Designing a minibinder against a DUF1330 domain

A lone histidine stands among the leucines and acidic residues of one helix in the target, a DUF1330 domain-containing protein from Rhodobacterales. That helix and the neighboring strands form the site for a helical binder of 80 residues.

Target sequence: MPTTPLALTSLRPGGEDALHRYLEVVSPLMQTAGARLINRYEVKRTLSGSDLPEVVSIIEYPDTEAVRRVFEAAEYLALAPVREAAFQRYDICVLED

Starting binder: QKKSARIEFKKLFKEFFSEFKKIKKNPNYSAEDLKRLIERLQERLEDLTEKVGGDDFFFFRWQVLTLLQAIKKDAKRKEQ

Predicted complex (target, then binder):
Amino acid sequence: MPTTPLALTSLRPGGEDALHRYLEVVSPLMQTAGARLINRYEVKRTLSGSDLPEVVSIIEYPDTEAVRRVFEAAEYLALAPVREAAFQRYDICVLED
Amino acid sequence: QKKSARIEFKKLFKEFFSEFKKIKKNPNYSAEDLKRLIERLQERLEDLTEKVGGDDFFFFRWQVLTLLQAIKKDAKRKEQ
Repeated sequence: MPTTPLALTSLRPGGEDALHRYLEVVSPLMQTAGARLINRYEVKRTLSGSDLPEVVSIIEYPDTEAVRRVFEAAEYLALAPVREAAFQRYDICVLED
Repeated sequence: QKKSARIEFKKLFKEFFSEFKKIKKNPNYSAEDLKRLIERLQERLEDLTEKVGGDDFFFFRWQVLTLLQAIKKDAKRKEQ
């Protein structure tokens, strides 16, 4: 059963080197797990609320095990300081069908 | 085919990432400098995306879109 996490992200100003490193590590993990980007939306303006994400991404994995293989990977877990340097918002959840 | 598309997206990312950093080395860089870079990257990305097509290459395109996001954010900051 495909599993589709929702990602809410905002980039940290000046974090471009960290962002590059993050992408270099995470992209192969996601590719190996069979992840596929369904849609990516850039937030244009706020209608209500504060501290909204800059980007909303919908990413499909083949199953829950594939999600676990990425988010529980040692390489991914070690990225925590890199993610903090690259992103000021980084929230990911699995959605109900 | 997948190998070729991956190489082309990687080259695009590296080229524009390098240009972005080069612009930022000048402490007096402007939003206009970044807007020109954005326009060029958007055109190149659209051309490459149409050339390769398909969902199989979306990850490589996603990386370039994320770089584009970073450049756009910096351009907006410089305008304010």

Every structure and outcome here comes from computation, and none has been measured in the laboratory. Each round mutates the working design, the best binder so far, and is judged against it.

Problem 1. L65, in the binder's third helix, rests against target R40. What does L65M do?

Solution. The mutation is predicted to be tolerated, and the working design is unchanged. Methionine also lies against R40, so either greasy side chain seems to serve.

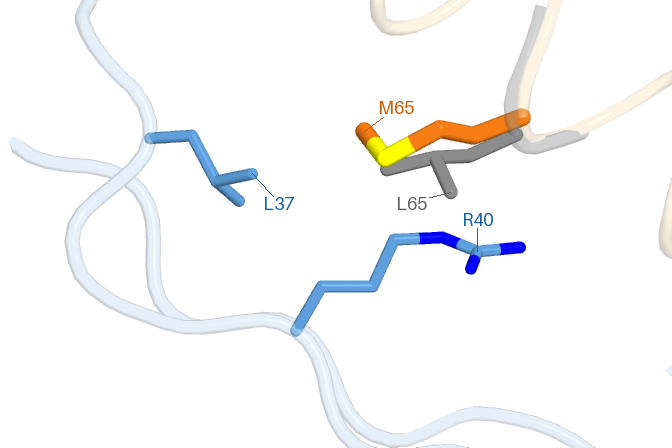
L65M near target L37 and R40, with the old side chain gray, the new one orange and target residues blue. In every panel, a dashed line is a polar contact in that particular model; the text follows the consensus of the predictions, so the two can differ.

Problem 2. F20, in the binder's first helix, touches target E16. Q69, in the third, meets target L11 and V55 and hydrogen bonds to R40 and E54. How does F20Y/Q69V fare?

Solution. It is expected to be a weaker binder and is dropped. Tyrosine adds a hydrogen bond to E16. Valine touches L11, E42 and V55 but cannot hydrogen bond through its side chain, and binder K73 stops nestling against L11. Losing polar contacts at 69 without replacement may be the cost, though neither mutation is tested alone.

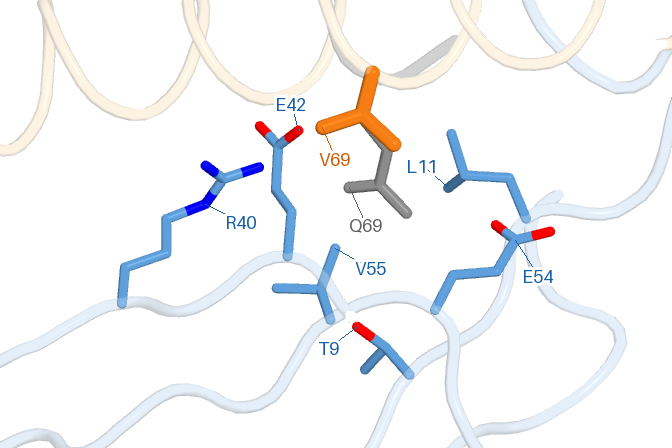
Q69V with target T9, L11, R40, E42, E54 and V55.

Problem 3. Binder loop residue D55 forms a salt bridge with target R36. What follows from D55E?

Solution. The prediction hardly moves, and D55 stays. The longer glutamate finds no lasting partner, which suggests that the bridge contributes little.

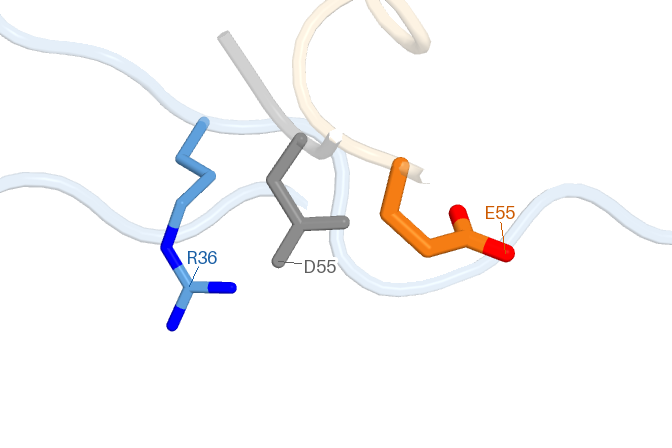
D55E beside target R36.

Problem 4. Binder Q69 sits against target L11 and V55, hydrogen bonding to R40 and E54. What about Q69R?

Solution. Arginine is predicted to be tolerated but is not adopted. It keeps the L11 and V55 contacts and trades the hydrogen bonds for a salt bridge with target E42. That compensation, unavailable to valine, may explain the even result.

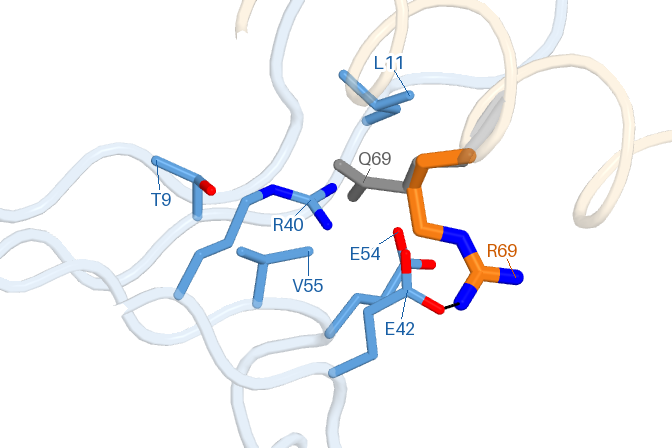
Q69R with target T9, L11, R40, E42, E54 and V55.

Problem 5. K73, in the binder's third helix, lies along target L11, P13 and E54, hydrogen bonding to the L11 backbone and forming a salt bridge with E54. How does K73R compare?

Solution. Predicted binding is about the same, so lysine remains. Arginine, also long and positive, reproduces these contacts, while binder D74 comes near the like charge of target E16.

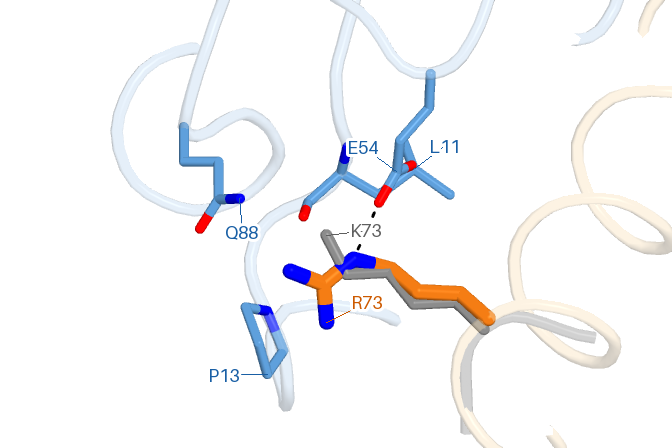
K73R with target L11, P13, E54 and Q88.

Problem 6. K14, in the binder's first helix, has no persistent partner on the target. What does the charge reversal K14E do?

Solution. It is predicted to be advantageous and enters the working design. Glutamate hydrogen bonds to target H20, and binder F59 gains contact with target S27. The new bond apparently outweighs any repulsion from nearby target E24.

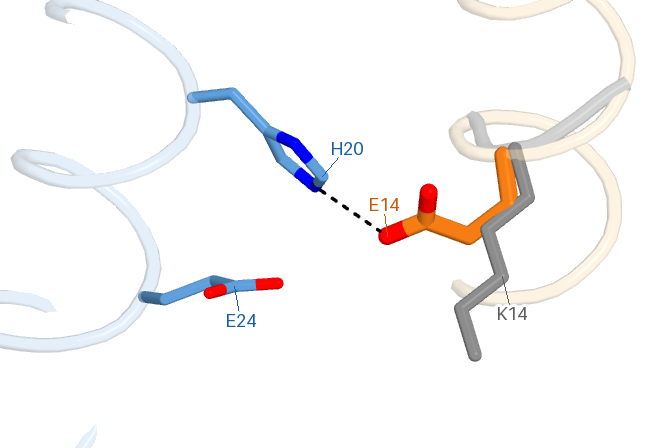
K14E with target H20 and E24.

Problem 7. Binder E14 now hydrogen bonds to target H20, close to the negative E24. What happens with E14S?

Solution. The model expects a weaker binder, so E14 is retained. Serine removes the like-charge pairing but loses hold of the target, probably being too short to reach H20. This supports the hydrogen bond as the source of glutamate's advantage.

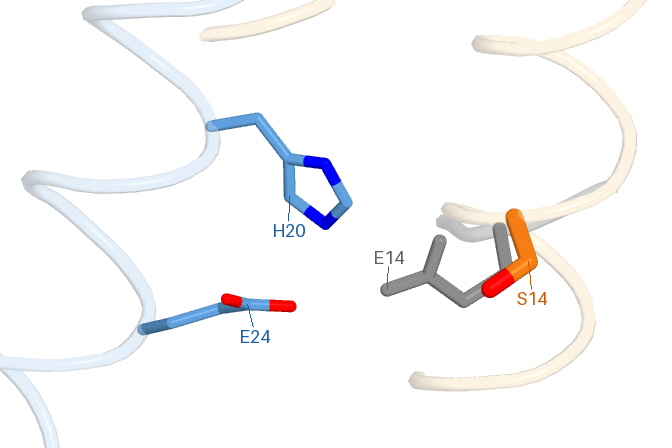
E14S with target H20 and E24.

Problem 8. Binder F20 touches target E16, and K73 engages target L11, P13 and E54. What is the effect of F20L/K73R?

Solution. The pair is predicted to be damaging and is discarded. Leucine still touches E16. Arginine keeps P13 and E54 but this time loses L11, and binder D74 again approaches E16. Since K73R alone was neutral, suspicion falls on F20L, although that earlier test lacked E14.

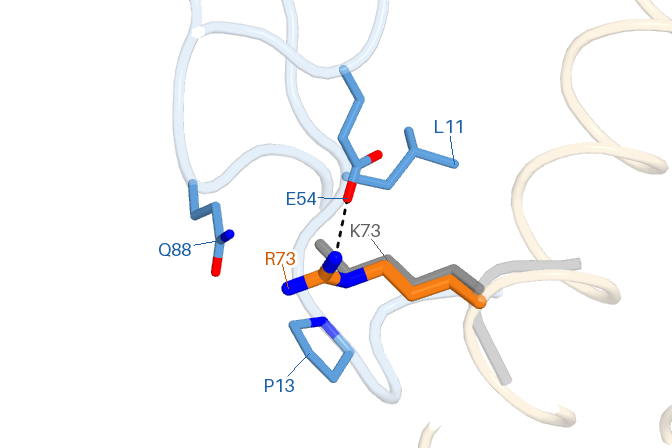
K73R with target L11, P13, E54 and Q88.

Problem 9. In the current working design, binder D55 only grazes target R36. What does D55E do in this setting?

Solution. Once more it is predicted to be tolerated and is not kept. Glutamate again settles on no target residue, so there seems little to gain or lose.

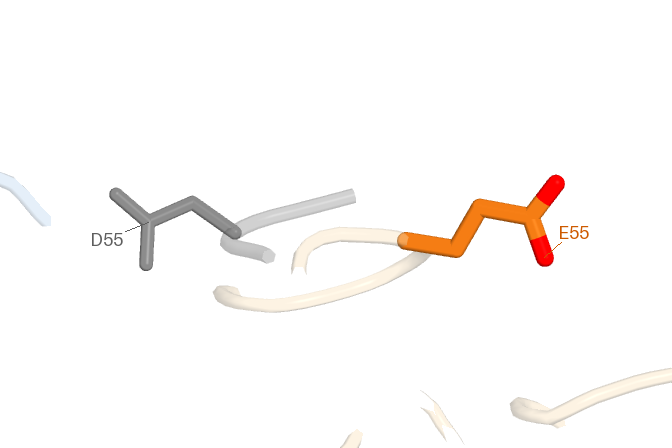
D55E, with the old binder laid onto the new pose and no target residue near enough to draw.

Problem 10. F17, in the binder's first helix, lies across target E16 and H20. How does F17I fare?

Solution. This is expected to be a much weaker binder, and F17 stays. Isoleucine keeps H20 but loses E16. A flat ring can probably cover both, whereas a shorter, branched side chain cannot and may also fit the helix less well.

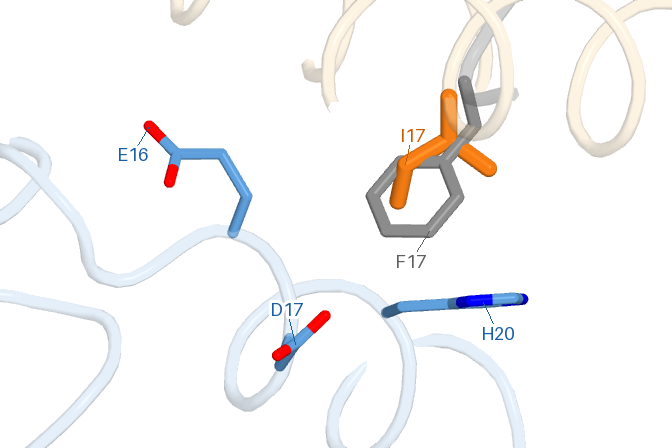
F17I with target E16, D17 and H20.

Problem 11. In the binder's third helix, F60 brushes target Q31 and R61 brushes target L37. What comes of F60H/R61L?

Solution. Together they are predicted to be tolerated, leaving the working design as it is. Histidine still skims Q31, leucine makes no stable contact, and binder F59 loses target S27. Both positions appear peripheral in this pose.

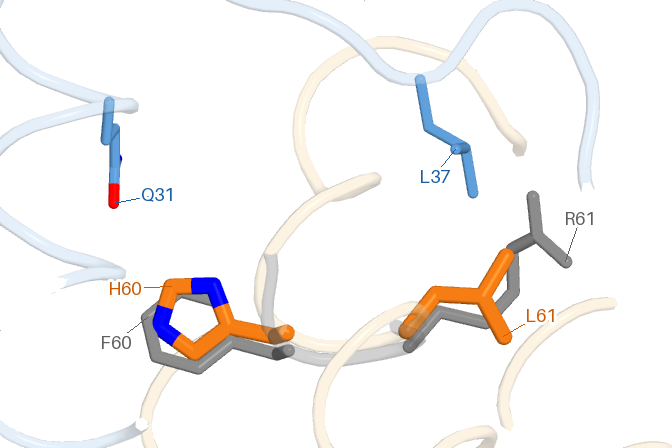
F60H/R61L with target Q31 and L37.

Problem 12. Early in the binder's third helix, F58 fills a largely hydrophobic patch of target M30, A35, R36, L37 and I59, while F59 touches S27, M30 and Q31. What does F58S/F59M do?

Solution. A stronger binder is expected, and both mutations are carried forward. Methionine takes over the patch that F58 occupied. Serine touches target L37 and hydrogen bonds to its backbone, and the backbones of both new residues bond to Q31. Binder F60 gains target P28 and the L65 backbone bonds to R40, while binder Q63 loses its hydrogen bond to S27. A small residue beside a flexible hydrophobic one may let the helix seat more closely, but the credit belongs to the pair.

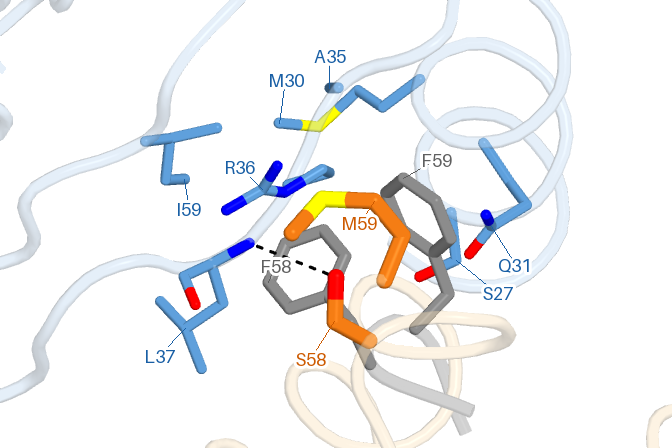
F58S/F59M with target S27, M30, Q31, A35, R36, L37 and I59.

Problem 13. Binder F60 now leans on target S27, P28 and Q31. How does F60Y compare?

Solution. No real change is predicted, so F60 remains. Tyrosine keeps P28 and Q31 and gives up S27, and its hydroxyl finds no hydrogen bond on the target.

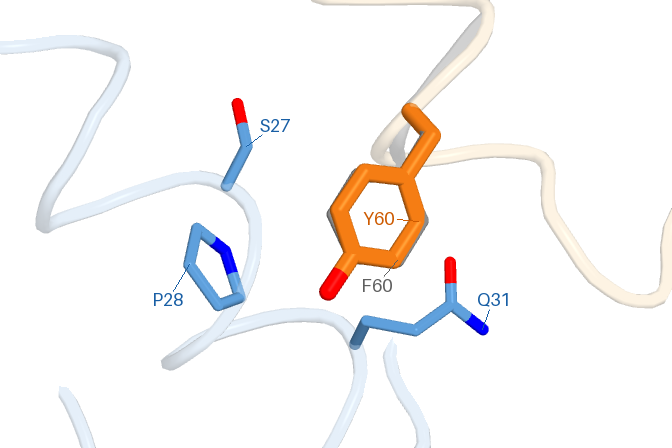
F60Y with target S27, P28 and Q31.

Problem 14. F57, in the loop before the binder's third helix, has only slight contact with target Q31. What does F57H do?

Solution. Histidine is predicted to be tolerated and is not taken up. It hydrogen bonds to target R36 and the L37 backbone, but binder D55 loses its bridge to R36, and S58 loses its bonds to Q31 and L37. The gains and losses seem to cancel.

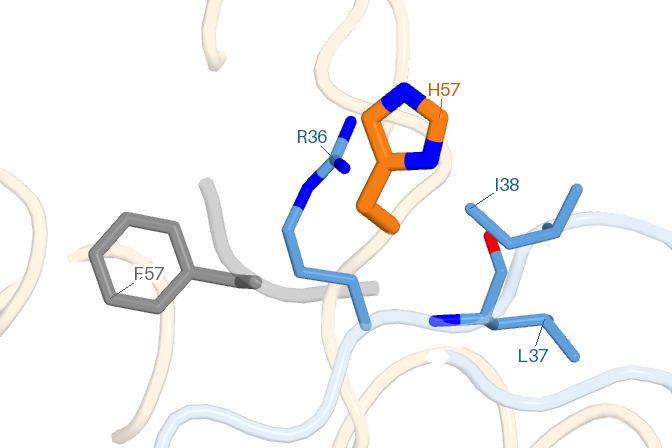
F57H with target R36, L37 and I38, the old binder laid onto the new pose.

Problem 15. I71, in the binder's third helix, makes no regular contact with the target. What is the outcome of I71F?

Solution. The mutation is predicted to be advantageous and joins the working design. Phenylalanine does not engage the target either. Elsewhere, binder F13 gains target E24, F17 gains target D17, and D74 nears target E16. Binder K24 loses its salt bridge to E16, and Q63 no longer rests on target L23. These shifts do not clearly explain the result, though the larger ring may adjust how the binder's helices fit together.

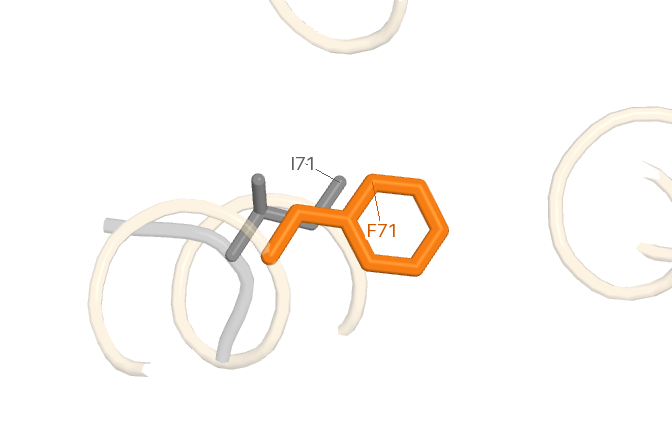
I71F, with no target residue near enough to draw.

Problem 16. Binder F57 still sits at the fringe of target Q31. What does F57A do?

Solution. Predicted binding holds level, and F57 is kept. Alanine likewise just skirts Q31. Binder R6, M59 and Q63 pick up contacts with target Q31, S27 and L23 respectively, while binder F13 loses E24 and F60 loses S27. The ring at 57 appears dispensable.

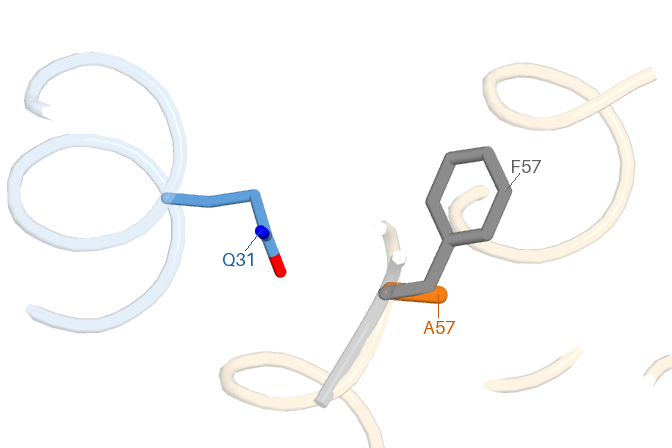
F57A beside target Q31.

The best design carries K14E/F58S/F59M/I71F. It is expected to be a far stronger binder than the start, and its interface is predicted with confidence.

Final binder: QKKSARIEFKKLFEEFFSEFKKIKKNPNYSAEDLKRLIERLQERLEDLTEKVGGDDFSMFRWQVLTLLQAFKKDAKRKEQ

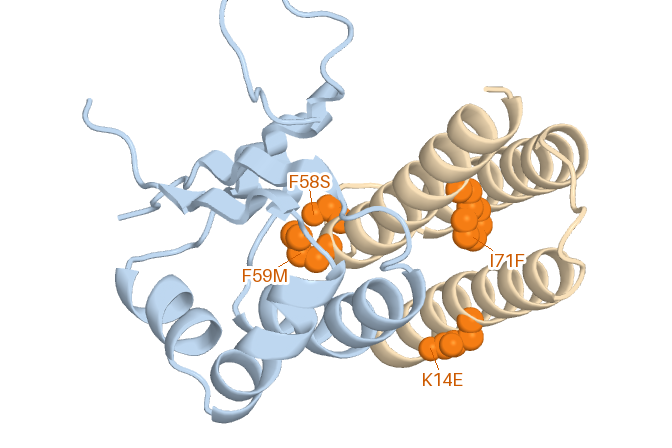
The final complex, with the target pale blue, the binder pale orange and side chains that differ from the start as orange spheres.

Against the target's helix, the predictions favor an aromatic ring at binder position 17, spanning E16 and H20, and a glutamate at 14 that reaches H20. At the patch around target M30, A35 and L37, they favor serine at 58 together with methionine at 59. Phenylalanine is preferred to isoleucine at 71, away from the interface.

Along the target's strands, the models accept leucine or methionine at binder 65, a long polar side chain at 69, and a positive one at 73 facing target E54. Binder F13, W62 and T66 gather around target L23, and binder K21 and K72 pair with target D17 and E42, but these positions are never varied. Binder positions 55, 57, 60 and 61 seem indifferent to the changes tried.

The predictions argue most strongly against isoleucine at binder 17, and also against serine at 14. Replacing F20 or placing valine at 69 looks risky too, though that evidence comes only from paired mutations.